# Designing a minibinder against ribosomal protein uL5

This site on uL5, a large ribosomal subunit protein from Nitrosopumilus maritimus, mixes exposed β-strands and aromatic side chains with many lysines and arginines. A binder must cover the nonpolar patches while accommodating the charges and backbone groups around them.

Target sequence: MSQTTESPMKKISLEKVVLNMGVGKSGDVIEIASRALEQISGKKPSARNAKETQRDWGVRKGEPIGVAVTIRGDDAKALLKRLLEAKGNTVNGRAFDNFGNYSFGIREHIDIPGVKYEPSIGILGLGISVTLTRPGYGIRTRSKHKASVGKSHIITSQEAKDYLVKEFGVTVA

Starting binder, 81 residues: EEEEEEEDEEEIRREEQHFKEVEGHKFAVFIAPKTLTVNFMPLQPYAPQHAGNVDELYVELMEIVNRMIESGEVDLEFLQQ

A model of the two together, with the target as the first chain:
Amino acid sequence: MSQTTESPMKKISLEKVVLNMGVGKSGDVIEIASRALEQISGKKPSARNAKETQRDWGVRKGEPIGVAVTIRGDDAKALLKRLLEAKGNTVNGRAFDNFGNYSFGIREHIDIPGVKYEPSIGILGLGISVTLTRPGYGIRTRSKHKASVGKSHIITSQEAKDYLVKEFGVTVA
Amino acid sequence: EEEEEEEDEEEIRREEQHFKEVEGHKFAVFIAPKTLTVNFMPLQPYAPQHAGNVDELYVELMEIVNRMIESGEVDLEFLQQ
């Protein structure tokens, strides 16, 4: 039985792309990582701090553990195209969840098209989180008029894979 | 836009932080339970050679998150009514 034509209320789109870099224990790393993420995305990142002390992990409450930047809209789509090109336009089918998310890492940020090596920054690895959306998802994120998303409206892993193949021309491995 | 920034700040405030180790690599796992946005932040970014197989690493990280959701370790506001 073939799938029927999708209604406009089920059309999947790109919600956001989040880039992140951990900072370890060096204070200078925050500035360097921030400059790298800004070079990649064009937007100034913000620090992410530990909410609780985690002694086994060497992390204290309130200590910065990384920097992250969120890119939305047409800029996110253009950025994701560059990021996927750095991965050989290949996505791993096992790295999708059942809610429209896909995450991957880039070992060396200079592999991203448009990024120049800068000695003061060096070479850094980063993580990427891709979040897909569908009309109606926005009501879940507002502080007012909260409502749940119905199960038939939830983006499946297969729908997320199909979206990336269609919109970005990637290969699912 | 200011409205999007307020939503991002609220989402960040609500994020759960979990710490996981996969194949000797330590990560902070950020989960936004309202939107189910997941971010994996490596704790040692200056070692670009520290991951032998980055692709498999993120597969394992996502499988861990999926198990956390299935077990109820993460409360999914996204699905509640």

Nothing here is measured: the structures are models, and each effect on binding is a computational judgment of the modelled interface. All mutations are in the binder and are applied to the current lead, the best design so far.

## Round 1

The mutations are E4→K, F19→Q and F78→S. E4 grazes target R72, F19 rests on target Q54, W57 and I65, and F78 lies against target F99, Y137, R140 and V149.

Predicted binding is essentially unchanged, and the starting design remains the lead. K4 meets the like-charged R72, Q19 loses I65, and S78 makes no lasting contact. The tolerance suggests that the ring at 78 is dispensable.

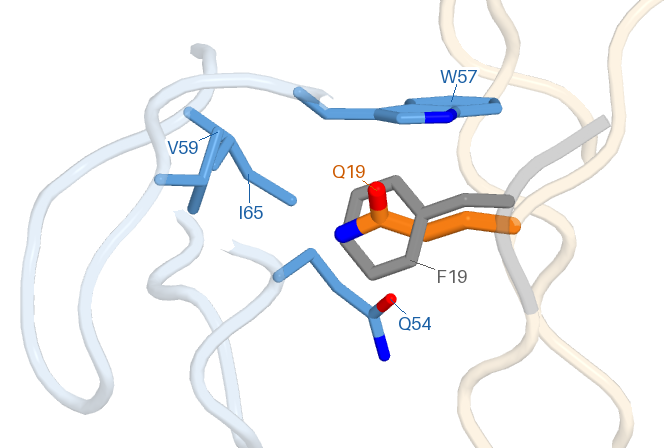
F19→Q beside target Q54, W57, V59 and I65, with the old side chain gray, the new one orange and target residues blue. Here and below, any dashes link polar atoms that lie close in one sampled model; only those that persist from model to model count as bonds in the text.

## Round 2

This round combines G52→Y, E63→Y and I69→Q. The G52 backbone hydrogen-bonds to target R107, E63 forms a salt bridge with target R94, and I69 touches target F99.

Predicted binding holds about level, so the lead stays. The R107 bond and the salt bridge disappear, while Q69 keeps F99 and adds a hydrogen bond to target D97. Gains and losses may cancel.

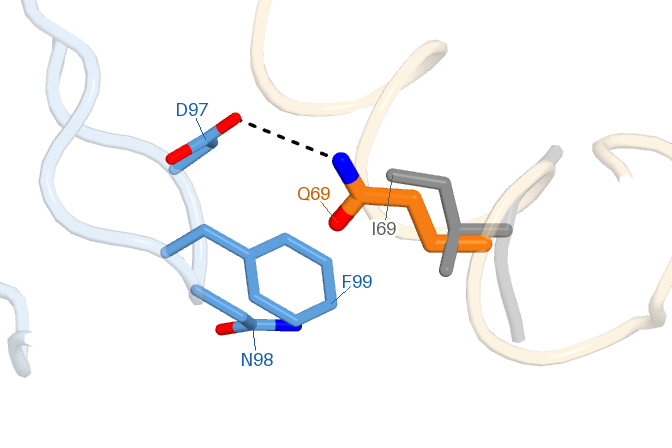
I69→Q with target D97, N98 and F99.

## Round 3

Y46→F changes a loop residue with no stable target contact. Y58→H changes a ring in helix 2 that lies across target S103, F104 and G105.

The pair makes little difference to predicted binding and is not kept. F46 only brushes target G125. H58 covers the same strand and hydrogen-bonds to S103, so another flat, polar ring seems acceptable here.

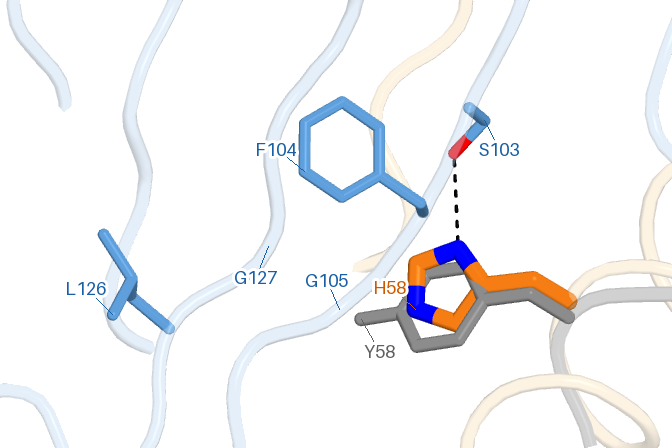
Y58→H with target S103, F104, G105, L126 and G127.

## Round 4

Here the mutations are E4→D, Q17→V and V59→A. E4 skims target R72, and V59 contacts target R94 and A95. Q17, in strand 1, touches target A50 and K51 and hydrogen-bonds to the target backbone at N49 and K51.

Predicted binding is stronger, and this becomes the current lead. D4 settles against R72, V17 retains only K51, and A59 only R94. Elsewhere, binder E7 pairs with target R140, and binder A28 reaches target I65. Valine suits β-strands, and smaller side chains may allow closer seating, but no mutation can be credited individually.

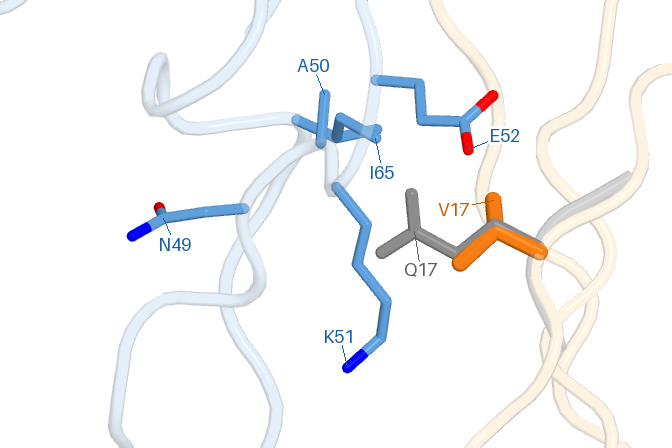
Q17→V with target N49, A50, K51, E52 and I65.

## Round 5

E7→D, D55→P and E56→V alter acids that form salt bridges with target R140, K87 and R94, respectively. The D55 backbone also bonds to target N92.

These changes are predicted to impair binding severely and are dropped. All of those interactions vanish. Removing charge partners from a basic surface is probably costly, and proline, which lacks a backbone NH, may also disturb helix 2.

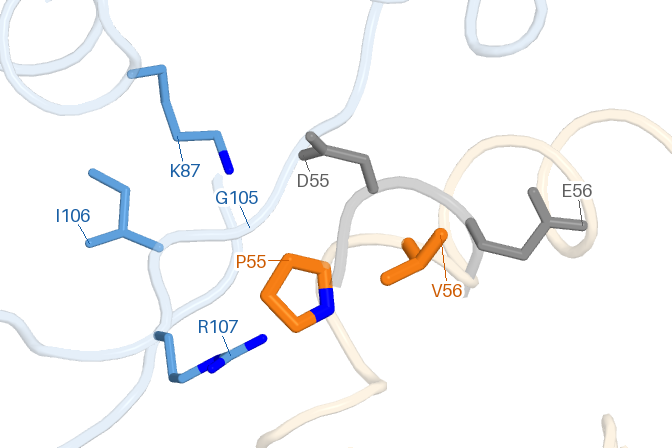
D55→P and E56→V with target K87, G105, I106 and R107, the old binder overlaid on the new pose.

## Round 6

Y46→F is paired with M62→R. In the current lead, Y46 touches target L124, and M62, in helix 2, rests on target A95 and D97.

The pair is predicted to improve binding and is carried forward. F46 keeps L124. R62 lies along target A95, F96 and D97, forms a salt bridge with D97, and hydrogen-bonds to target S103 and the A95 backbone. Arginine offers methionine's reach plus a charge matching the aspartate. That is the likelier explanation, though M62→R is not tested alone.

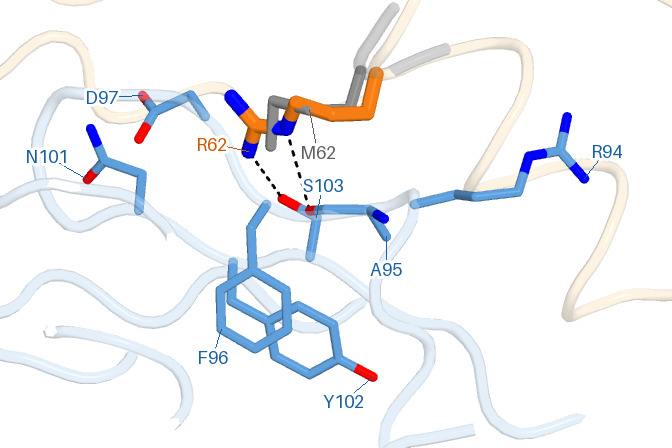
M62→R with target R94, A95, F96, D97, N101, Y102 and S103.

## Round 7

The next set is R14→N, T37→R and Y58→F. R14 is barely within reach of target K51. T37, in strand 3, touches target K16 and hydrogen-bonds to target T131, while Y58 covers target S103 to G105.

Predicted binding is weaker, leaving the round 6 lead in place. N14 stays marginal, and F58 adds target G127. R37 gains a salt bridge with target E15 but loses the T131 bond, and binder T35 loses its backbone bond to target N101. The bulky arginine may unsettle this stretch.

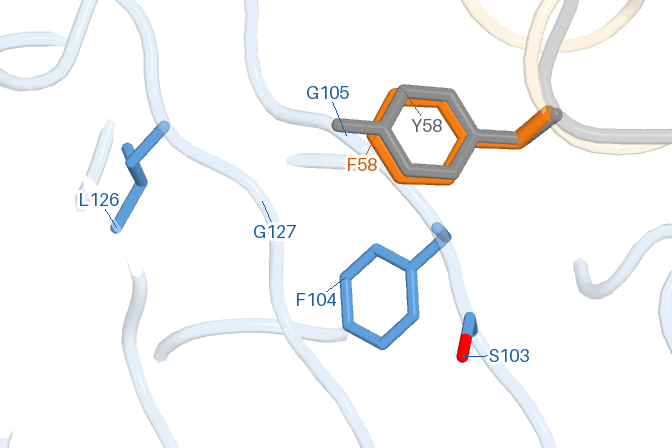
Y58→F with target S103, F104, G105, L126 and G127.

## Round 8

V17→Q restores the starting residue where valine touches target K51. T37→R replaces the threonine beside target K16 and T131.

Again predicted binding is weaker, and neither is kept. Q17 recovers its hydrogen bonds to the target backbone, but R37 sits near the positive charges of target K16 and R48. Repulsion may contribute, as may the loss of valine.

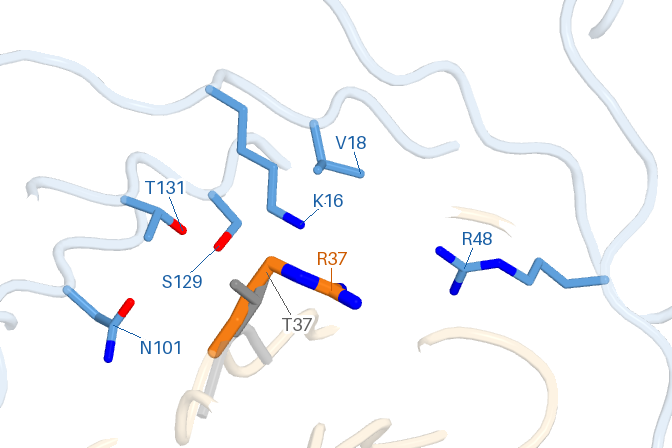
T37→R with target K16, V18, R48, N101, S129 and T131.

## Round 9

Y58→F removes the hydroxyl from the ring over target S103 to G105. N66→R replaces a helix 2 residue that touches target D97 and hydrogen-bonds to the backbone of target F96.

The combination is predicted to impair binding and is set aside. F58 keeps its contacts and adds target G127, while R66 finds no lasting partner. Binder T35 and N39 also lose bonds to target N101 and N20. Either mutation could be responsible.

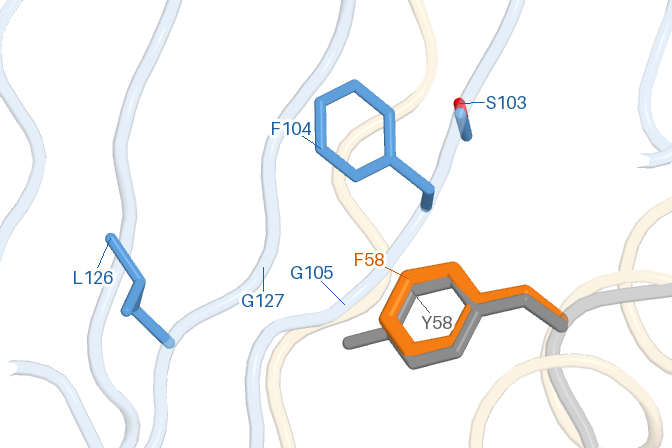
Y58→F against target S103, F104, G105, L126 and G127.

## Round 10

N39→D, Y58→R and E63→A enter together. N39 hydrogen-bonds to target N20, Y58 spans target S103 to G105, and E63 pairs with target R94.

Predicted binding is much weaker, so the lead stands. D39 gains a salt bridge with target R48, but R58 no longer covers G105 and A63 loses contact. Round 2 tolerates losing the E63 bridge, which casts suspicion on the other changes. A flexible cation may be a poor substitute for a ring over glycine.

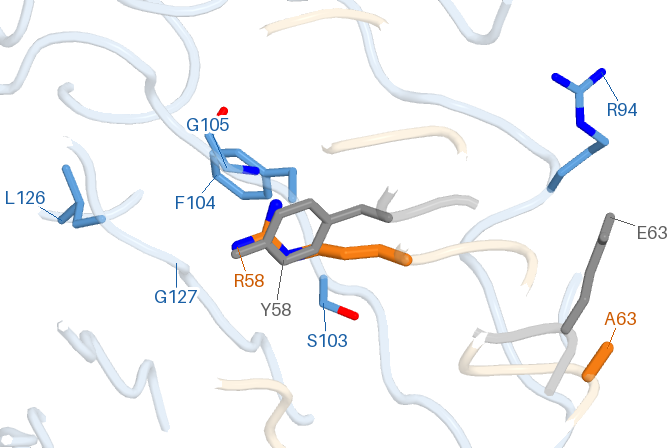
Y58→R and E63→A with target R94, S103, F104, G105, L126 and G127.

## Round 11

F19→L changes the ring against target Q54, W57 and V59. N66→H changes the side chain next to target F96 and D97.

The pair is predicted to impair binding and is discarded. L19 loses V59, and H66 holds no stable contact. Reduced coverage may matter, although round 1 tolerates glutamine at 19, so the cause is uncertain.

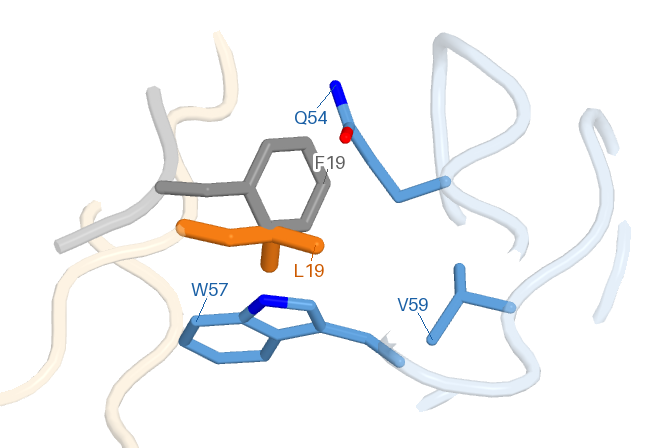
F19→L with target Q54, W57 and V59.

## Round 12

V17→Q, T37→R and Y58→F are combined. The old residues contact target K51, target K16 and T131, and target S103 to G105, respectively.

Predicted binding comes out weaker, and the lead is unchanged. Q17 regains its bonds to the target backbone, and F58 reaches target G127. R37 pairs with target E15 but stays near K16 and lacks the T131 hydrogen bond. That loss recurs in every R37 variant and plausibly contributes.

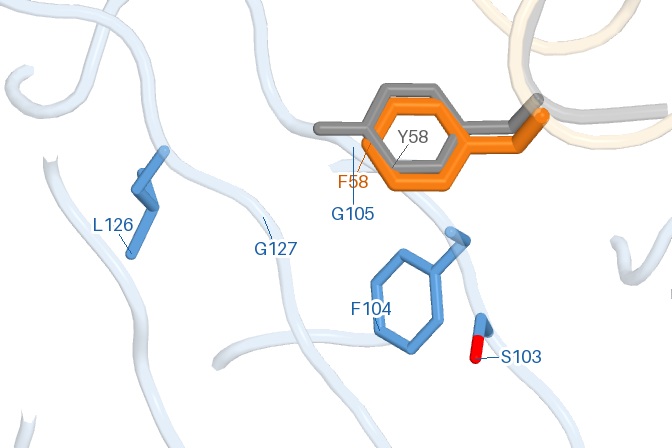
Y58→F beside target S103, F104, G105, L126 and G127.

## Round 13

This round makes A51→V, N66→R and F78→Y. The A51 backbone bonds to target R107, N66 engages target F96 and D97, and F78 has no persistent contact in the current lead.

Predicted binding is stronger, making this the new lead. V51 keeps the backbone bond, while neither R66 nor Y78 steadily touches the target. The contacts do not explain the gain. It does suggest that N66→R alone is an incomplete explanation for round 9.

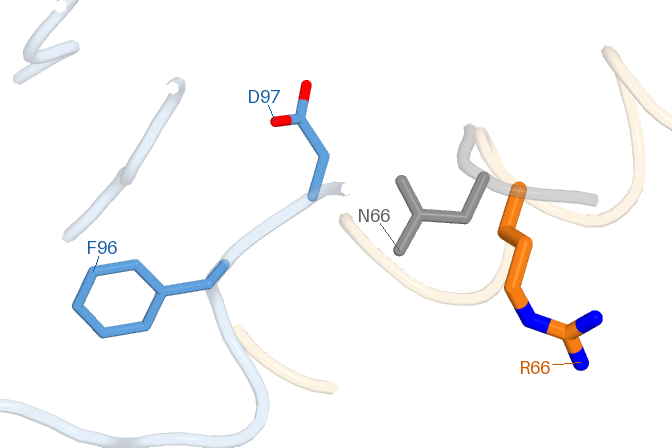
N66→R with target F96 and D97.

## Round 14

The mutations are E7→W, K20→L and E21→L. E7 grazes target R72, K20 grazes target W57, and E21 rests against W57.

Predicted binding is far weaker, and the round 13 lead stays. The binder shifts, with W7 only brushing target T70 and both leucines only brushing W57. Binder D4 and D8 lose their packing against target R72 and T70. The new nonpolar side chains apparently find little to bury against.

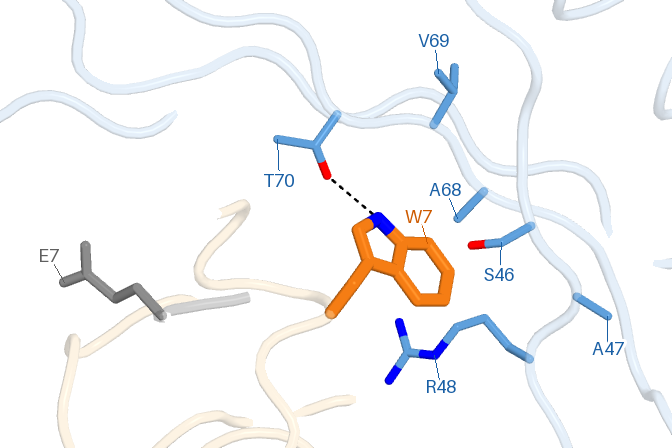
E7→W with target S46, A47, R48, A68, V69 and T70, the old binder overlaid on the new pose.

## Round 15

D4→E, F46→R and A59→I change residues that contact target R72, L124 and R94, respectively.

The set is predicted to impair binding greatly and is not kept. E4 loses R72, R46 brings a charge against the nonpolar L124, and I59 extends to target N92. Binder F40 and M41 lose contact with target S103 and I65. The charge or added bulk may unseat the interface.

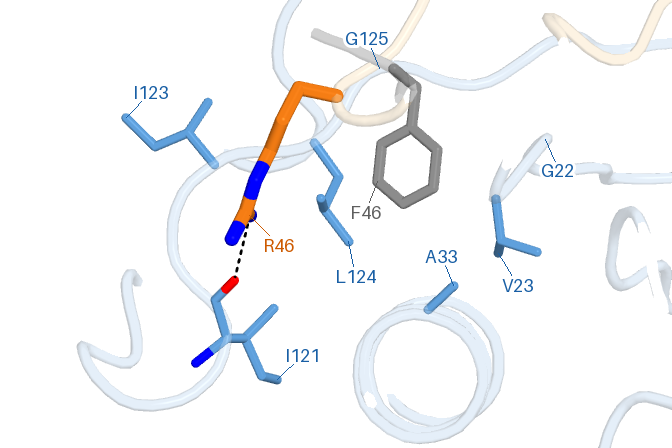
F46→R with target G22, V23, A33, I121, I123, L124 and G125.

## What the target wants

The best design comes from round 13, and its predicted binding is much stronger than the starting design's, with a confidently modelled interface. It carries E4→D, Q17→V, Y46→F, A51→V, V59→A, M62→R, N66→R and F78→Y.

Final sequence: EEEDEEEDEEEIRREEVHFKEVEGHKFAVFIAPKTLTVNFMPLQPFAPQHVGNVDELYAELREIVRRMIESGEVDLEYLQQ

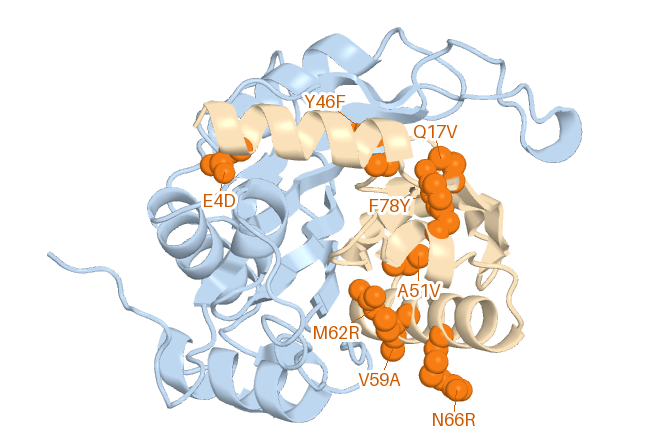
The final complex, with the target pale blue, the binder pale orange and side chains that differ from the start as orange spheres.

The predictions favor a binder whose residues 35 to 41 run along the target's sheet, making backbone hydrogen bonds, with a small polar T37 beside target T131. Nonpolar binder residues F19, M41 and L43 cover the patch around target W57 and I65, and F46 covers target L124. Position 58 appears to suit a polar ring over target S103 to G105.

Charge is best matched locally. Binder D8, E11, D55 and E56 meet target R72, K16, K87 and R94, while binder R62 reaches target D97. Valine at 17 and alanine at 59 also accompany stronger predicted binding.

The predictions argue against arginine at 37, 46 or 58, phenylalanine at 58, stripping the acids from 55 and 56, and large nonpolar residues at 7, 20 and 21. Since every round combines mutations, each of these preferences remains an inference.